The starting design is an α/β minibinder of 93 residues. It sits edge to edge with a β-strand of its target, the LPS export ABC transporter periplasmic protein LptC from Hymenobacter.

Target sequence: MREFRIWIGLGLALVGCQKQEADPTKKVKYEGPMMETTNVLTFVSDSAKLQVKLTAPLQQQFESGDVVYPKSVKLLFYSKDGQTVVNTITGDYGKQEKSKGLYSLRGHVRVKNEPKQQTLQTEELFYDQQRLLIYTKPEMYVHIETPTDTVDGYGLEADQNFTSYKLKKVTGKFSNVTETTTP

Starting binder sequence: SIIKLLLIDKVEEDGEIRYYLLTKEQAKEVLDKLRKKKGAIYQVQEATKLKMRLKNKNIEAERAIIIQPLRVDDIDELKSLGFKDLDEEDLNN

Structure prediction before any mutation:
């Protein structure tokens, strides 16, 4: 989905600097954040159209280029024209590992697709930018709800556009499985 | 006090990362240019507190606005948008 591509764009915007480490008198490097911001509100725009809105109580950027949101994070992904929210994503902890091209959410992870009123709930979610793969650990429980159906399974794997996905040990409840067509 | 701070991702082949400090008025001008530029991708971040280490100095602000052009790898284009290189005087103001 375009939403995950813009996630990648957010990561690029927050890259740290290259550091000179030629001082022989410094044997222990400072490893805390290079930049720390509180009550963060981030807007990502493309051609003056809002694409992503991020909010978080705390953002920390490190010299490695890694970014963490240790006190929750909320993301809103907009339609291409910037007029409507398409996806809402929340988690208790967010991290971008720049060198690995890896994005992760952890703790009460919820993805809601607003137009379809579909939700996904899990405890961890990863996006591997190099493989264009959205996944959880194989043992991770995933719960999906639609207006008519409930799907439970383990070990999500999906492409970035959600055109295909896999779950293991799938069970489901389908409220409108039978046709309600005319007599 | 309120400090407007712009952070630029790496945009050059040599791997240098450039940082710029802007006044509120300069930041508005940069945003206006970005909004009018066709195909521009950019980020604006607002925060109530900023703590940052830059060139061995600690920078703190009660409020911060951070503007980042994305996919801009031409330093002349950055300068045309209103960004300028930091110097010692900029860091102390």
């Amino acid at each position: 989905m375009r939403e995950f591509r813009i996630w990648i764009g957010l990561g690029l915007a927050l890259v740290g600097c290259q550091k000179q480490e030629a001082d022989p008198t410094k044997k222990v490097k400072y490893e805390g954040p290079m930049m720390e911001t509180t009550n963060v509100l981030t807007f990502v725009s493309d051609s003056a159209k809002l694409q992503v809105k991020l909010t978080a109580p705390l953002q920390q950027q490190f010299e490695s280029g890694d970014v963490v949101y240790p006190k929750s994070v909320k993301l809103l992904f907009y339609s291409k024209d910037g007029q409507t929210v398409v996806n809402t994503i929340t988690g208790d902890y967010g991290k971008q590992e720049k060198s690995k091209g890896l994005y992760s959410l952890r703790g009460h992870v919820r993805v809601k697709n607003e137009p379809k009123q579909q939700t996904l709930q899990t405890e961890e979610l990863f996006y591997d930018q190099q493989r264009l793969l959205i996944y959880t650990k194989p043992e991770m429980y995933v719960h999906i709800e639609t207006p008519t159906d409930t799907v439970d399974g383990y070990g999500l794997e999906a492409d970035q556009n959600f055109t295909s996905y896999k779950l293991k040990k799938v069970t489901g409840k389908f409220s409108n499985v039978t046709e309600t067509t005319t007599p | 006090s309120i400090i407007k701070l712009l952070l630029i991702d790496k945009v050059e082949e040599d791997g240098e990362i450039r940082y710029y400090l802007l006044t509120k008025e300069q930041a508005k001008e940069v945003l206006d240019k970005l909004r009018k530029k066709k195909g521009a991708i950019y980020q604006v971040q607002e925060a109530t507190k900023l703590k940052m280490r830059l060139k061995n100095k600690n920078i703190e602000a009660e409020r911060a606005i951070i503007i980042q052009p994305l996919r801009v790898d031409d330093i002349d284009e950055l300068k045309s948008l209103g960004f300028k290189d930091l110097d010692e005087e900029d860091l102390n103001n």

The binder's third strand and the loop before it, Gly39 to Arg53, run antiparallel to target Met34 through Ser47, joined by a ladder of backbone hydrogen bonds. Binder Leu50, Met52 and Ile66 gather around target Met35.

Every structure and effect here comes from computational prediction, with no experiment to confirm it. Each mutant is compared with the parent sequence, meaning the best design so far.

## Mutant 1: Gly39

Q: Can the G39I mutant out-bind the parent sequence?

A: No, it is predicted to fall far short. The backbone of binder Gly39 hydrogen-bonds to target Ser47, whereas Ile39 makes no lasting contact. The pose shifts: binder Tyr42 trades packing on target Ser45 for Val44, Ala40 loses its backbone bond to Ser47, and Ile41 leaves Asp46. A bulky, β-branched side chain probably fits this loop poorly. Gly39 stays.

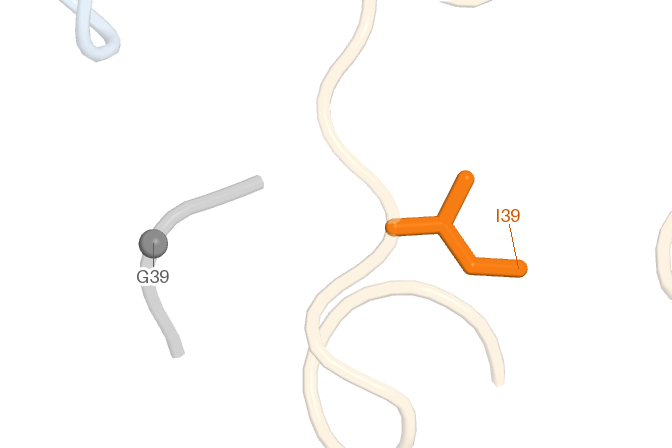
G39I, with the old binder laid onto the new pose and no target residue near enough to draw; close-ups show old side chains in gray, new ones in orange and target residues in blue. In every panel, a dashed line is a polar contact in that particular model; only those that persist from model to model count as bonds in the text.

## Mutant 2: Arg35

Q: Say we engineer R35K into the binder. Gain, loss, or no real change in binding?

A: No real change is predicted. In the binder's first helix, arginine and lysine alike only graze target Ala48, and both are positively charged. Elsewhere, binder Ile8 picks up packing on target Met35, to no evident benefit. Arg35 is kept.

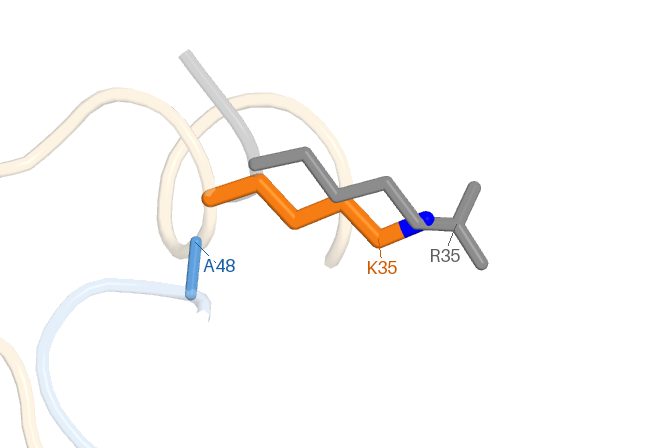
R35K beside target Ala48.

## Mutant 3: Val72

Q: My colleague thinks the V72D mutant binds more poorly than the parent sequence. Is that true?

A: No, it is predicted to bind more strongly. Neither valine nor aspartate at this spot in the binder's second helix holds a contact with the target, and binder Leu50 even loses its packing on target Thr37. The contacts do not explain the gain. V72D joins the parent sequence.

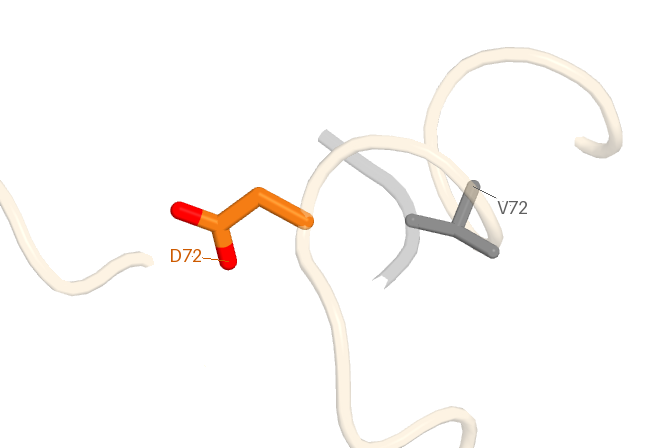
V72D, with no target residue close enough to draw.

## Mutant 4: Ala40 and Tyr42

Q: Does A40L+Y42K bring about stronger binding than that of the parent sequence?

A: No, modelled binding weakens sharply. Binder Ala40 shares a backbone hydrogen bond with target Ser47, but Leu40 merely brushes Ser45, Asp46 and Ser47. Lys42 keeps the backbone bond to target Ser45 without the packing that the tyrosine ring supplies, and the pose moves. Either substitution could be loosening this end of the ladder, and both are dropped.

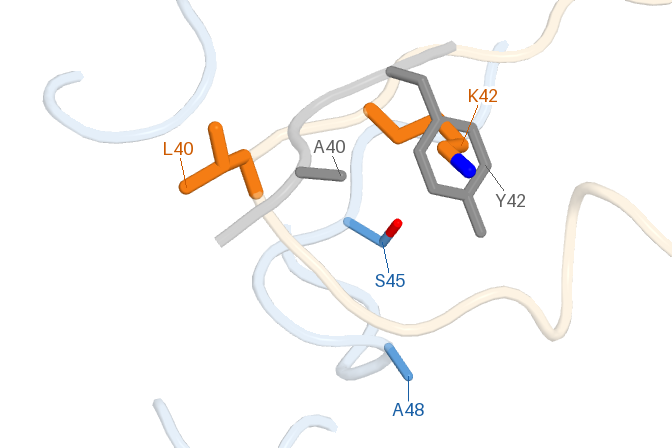
A40L+Y42K near target Ser45 and Ala48.

## Mutant 5: Lys38 and Ile41

Q: Does the K38S+I41V mutant show enhanced affinity over the parent sequence?

A: No, predicted affinity is comparable. Binder loop residue 38 hardly reaches target Ser47 as either lysine or serine. Val41, one carbon smaller than isoleucine and equally suited to a strand, still rests on target Asp46. Binder Leu50 regains its packing on target Thr37, but the parent sequence stands.

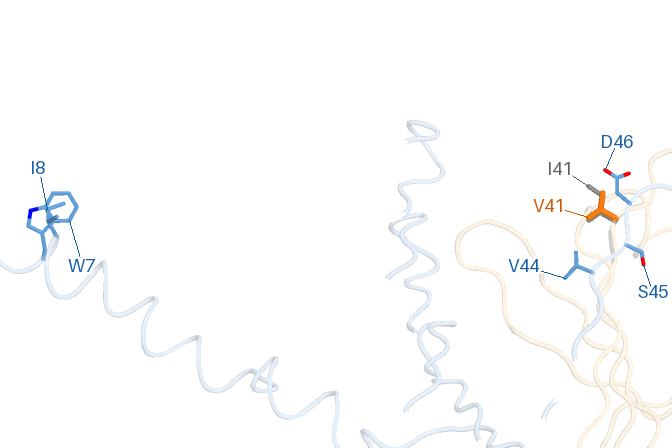
I41V among target Trp7, Ile8, Val44, Ser45 and Asp46.

## Mutant 6: Ile41 and Gln45

Q: Does I41F+Q45D compromise recognition of the target?

A: No, modelled recognition is essentially unaffected, although the pose shifts. The larger Phe41 keeps the binder's contact with target Asp46 and also reaches Ile6 and Val44. In the parent sequence, Gln45 hydrogen-bonds to target Thr37, Thr42 and Gln59. The shorter Asp45 keeps only the Thr42 bond, while still packing against Val40 and Thr42. The substitutions may offset each other, or both may matter little. Neither is adopted.

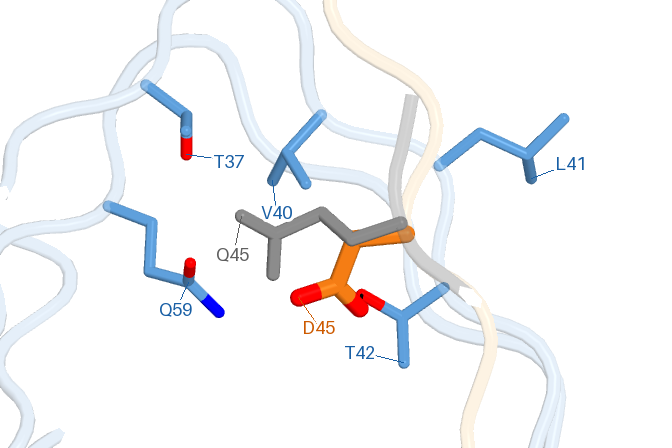
Q45D facing target Thr37, Val40, Thr42 and Gln59.

## Mutant 7: Tyr42

Q: Can the Y42Q mutant out-bind the parent sequence?

A: No, its predicted binding falls well short. Like lysine earlier, binder Gln42 preserves the backbone bond to target Ser45 but gives up the packing against it. The pose shifts again, and renewed contact between binder Leu50 and target Thr37 does not compensate. This time position 42 changes alone, suggesting that the flat ring steadies the pairing in a way a flexible polar chain cannot. Tyr42 remains.

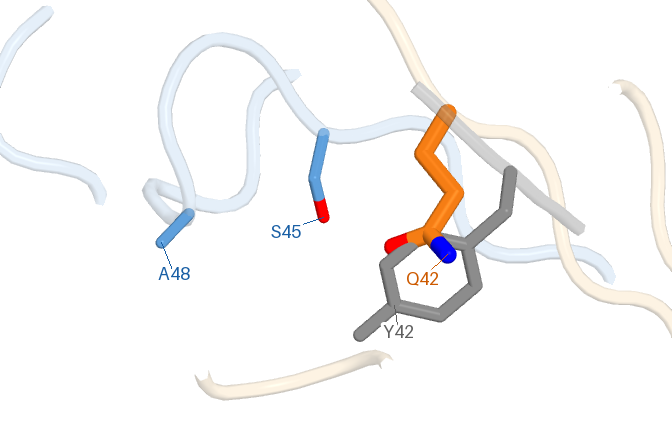
Y42Q next to target Ser45 and Ala48.

## Mutant 8: Gly39 and Asn58

Q: Suppose we build G39N+N58D into the binder. Gain, loss, or no real change?

A: No real change in computed binding. Binder Asn39 loses glycine's backbone bond to target Ser47 and only skims Asp46 and Ser47. Position 58, in the binder's fourth strand, stays clear of the target either way. The Gly39 bond therefore looks dispensable. Asparagine can adopt many of glycine's unusual backbone angles, which may be why it is tolerated here and isoleucine is not. The pair is set aside.

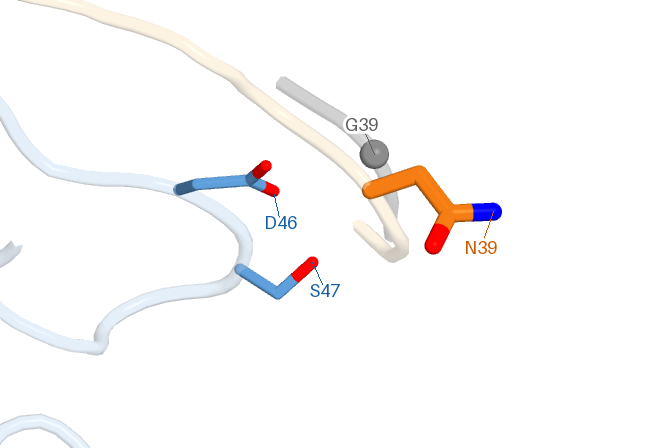
G39N alongside target Asp46 and Ser47.

## Mutant 9: Thr48

Q: Is my colleague right that the T48Y mutant binds more poorly than the parent sequence?

A: Yes, the prediction agrees, and by a wide margin. Binder Thr48 hydrogen-bonds to the backbone of target Thr38 through both its backbone and its side chain, and also bonds to and packs against Asn39. Tyr48 retains only a glancing contact with Thr38. As the pose shifts, binder Gln43 leaves target Val44, Gln45 loses its bond to Thr42, and Ile66 leaves Met35. The site seems to need a compact hydroxyl side chain, and tyrosine holds its hydroxyl too far out. Thr48 stays.

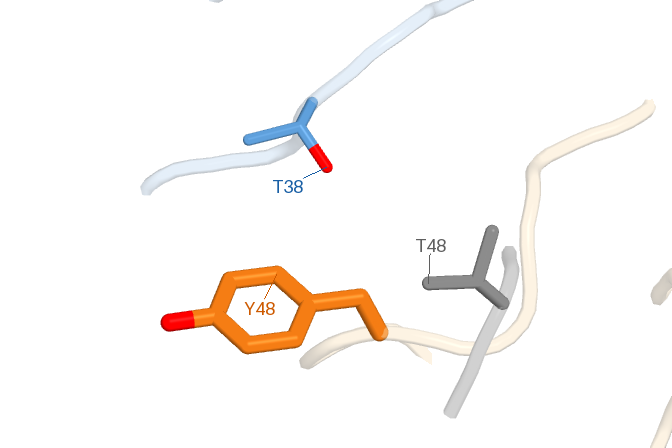
T48Y near target Thr38, with the old binder laid onto the new pose.

## Mutant 10: Lys10 and Gln43

Q: Does K10Q+Q43I lead to stronger binding than the parent sequence achieves?

A: Yes, stronger binding is predicted. In the binder's first strand, Lys10 grazes target Gln61, Gly65 and Lys98, while Gln10 grazes Met35 and Gln61. Binder Gln43 packs on target Thr42 and Val44, and Ile43 on Val44 alone. Binder Tyr19 also gains a hydrogen bond to target Gln61, and Leu50 settles back onto Thr37.

Isoleucine favors strands and suits a hydrophobic neighbor like valine, while removing Lys10 may ease repulsion from target Lys98. Neither substitution is tested alone, so the credit cannot be divided. Both join V72D in the parent sequence.

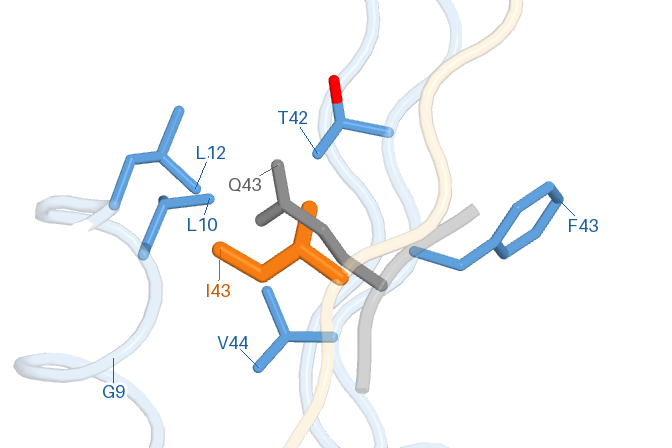
Q43I amid target Gly9, Leu10, Leu12, Thr42, Phe43 and Val44.

## Mutant 11: Ile17 and Leu70

Q: Is affinity enhanced in the I17Y+L70N mutant?

A: No, predicted affinity is diminished. Binder Ile17, in the second strand, has no lasting contact, and Tyr17 only brushes target Leu12. Binder loop residue Leu70 lies against Gly9 in a target helix, a contact that the polar Asn70 nearly abandons. Binder Glu46 gains packing on target Leu41, but the Tyr19 bond to Gln61 and the Leu50 contact with Thr37 disappear. Lost hydrophobic packing is a plausible cause, though either substitution could be responsible. Both are discarded.

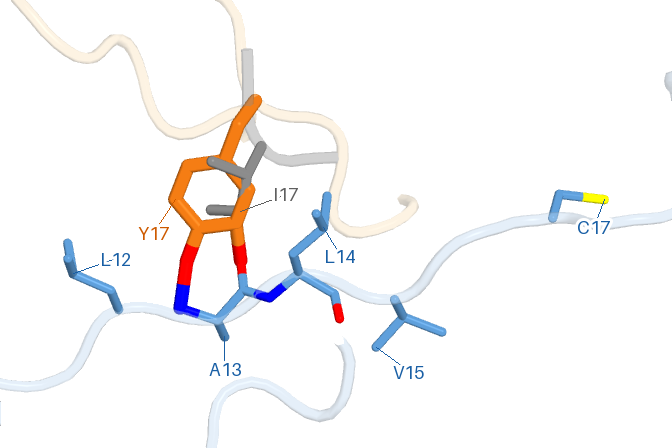
I17Y near target Leu12, Ala13, Leu14, Val15 and Cys17.

## Mutant 12: Met52

Q: Does M52F impair recognition of the target?

A: Yes, modelled recognition suffers. Binder Met52 packs on target Met35, and Phe52 touches both Met34 and Met35, so the contacts alone do not account for the loss. Perhaps flexible methionine molds to this patch better than a rigid ring does. Met52 is retained.

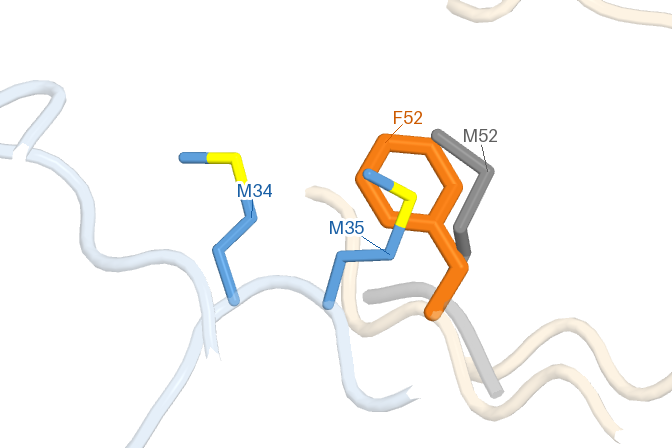
M52F against target Met34 and Met35.

## Mutant 13: Glu12

Q: Can the E12R mutant bind more tightly than the parent sequence?

A: No, the two tie in the prediction. Glu12, in the binder's first strand, only just reaches target Ala13, and Arg12 holds no contact. Reversing a charge this peripheral appears to matter little, and the parent sequence is unchanged.

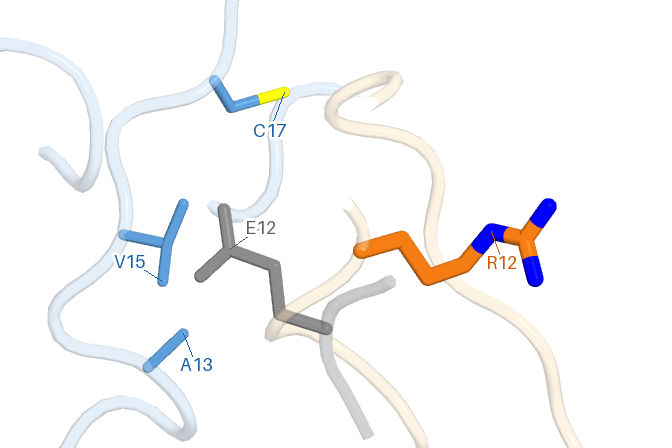
E12R with target Ala13, Val15 and Cys17.

## Mutant 14: Glu46

Q: Say we introduce E46S. Does binding gain, lose, or stay much the same?

A: A large loss is predicted. Binder Glu46 sits midway along the ladder, pairing its backbone with target Leu41. The mutant cannot be placed on the target with confidence, so its contacts are unknown. Serine could in principle make the same backbone bond, which hints that the longer side chain supports the strand or its fit, but the cause remains uncertain. Glu46 stays.

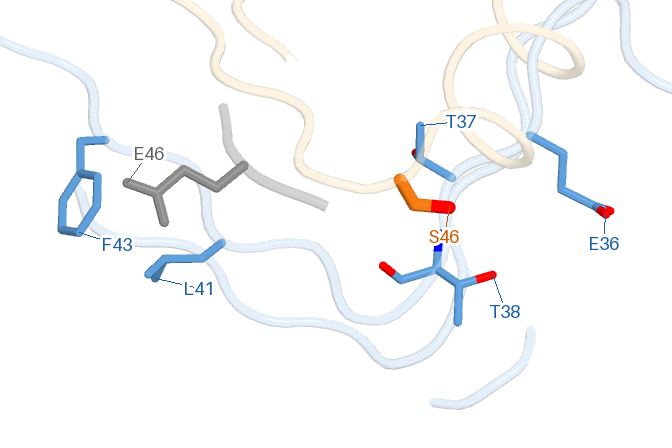
E46S laid onto the earlier design's pose, near target Glu36, Thr37, Thr38, Leu41 and Phe43.

## Mutant 15: Glu16 and Asp76

Q: My colleague expects E16K+D76E to weaken binding. Do you agree?

A: No, predicted binding is comparable. Neither position 16, in the binder's second strand, nor position 76, in its second helix, keeps contact with the target before or after. A charge reversal and a slightly longer acid seem to have little to act on here. Neither is carried forward.

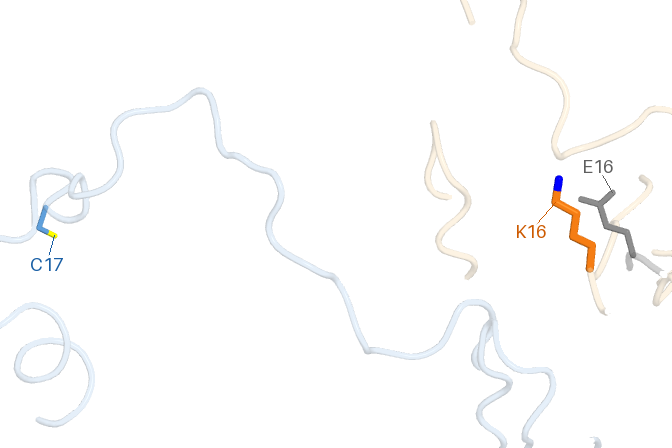
E16K in the vicinity of target Cys17.

## Mutant 16: Gln45

Q: Does Q45V bring about stronger binding?

A: No, computed binding matches that of the parent sequence. Binder Val45 packs on target Thr42 but gives up glutamine's contact with Val40 and its hydrogen bonds to Thr42 and Gln59. Binder Tyr19 gains packing on target Met34. Those hydrogen bonds seem expendable, perhaps because they replace similar bonds to water. Gln45 is kept.

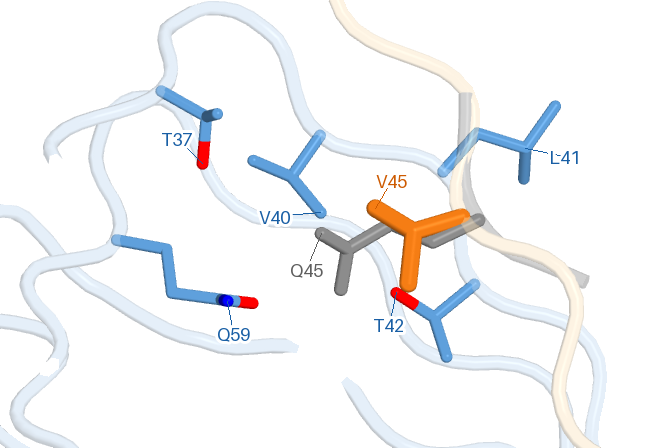
Q45V facing target Thr37, Val40, Thr42 and Gln59.

## What the target favors

The best design overall carries K10Q+Q43I+V72D. It has a confidently modelled interface and is predicted to bind far better than the starting design.

Final binder sequence: SIIKLLLIDQVEEDGEIRYYLLTKEQAKEVLDKLRKKKGAIYIVQEATKLKMRLKNKNIEAERAIIIQPLRDDDIDELKSLGFKDLDEEDLNN

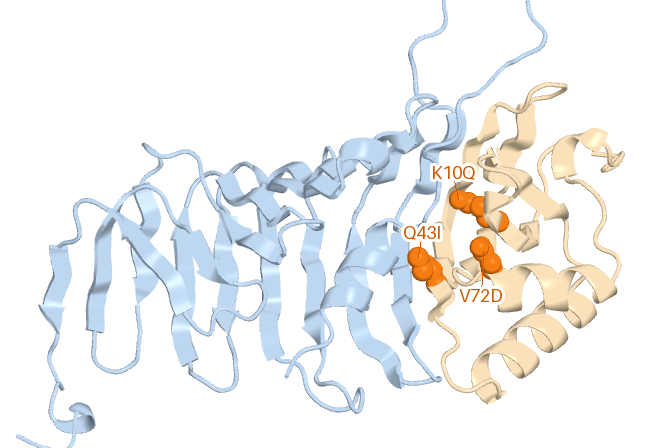
The whole final complex, with the target pale blue, the binder pale orange and side chains that differ from the start as orange spheres.

The predictions favor a binder strand paired along target Met34 to Ser47. On the binder, they favor the Tyr42 ring against target Ser45, the compact hydroxyl of Thr48 at Thr38 and Asn39, flexible Met52 on Met35, and glutamate at 46, opposite Leu41. Ile43 on target Val44 and neutral Gln10 are favored as a pair, Asp72 helps for no visible reason, and Leu70 on target Gly9 seems worth keeping.

There is latitude elsewhere in the binder. Position 41 accepts other hydrophobic side chains, 45 can do without its side-chain hydrogen bonds, and peripheral positions 12 and 16 tolerate charge reversal.

The predictions argue against β-branched bulk at 39, flexible polar chains at 42, serine at 46, and aromatic rings at 48 or 52. Above all, they favor side chains that let the paired strands hold their pose.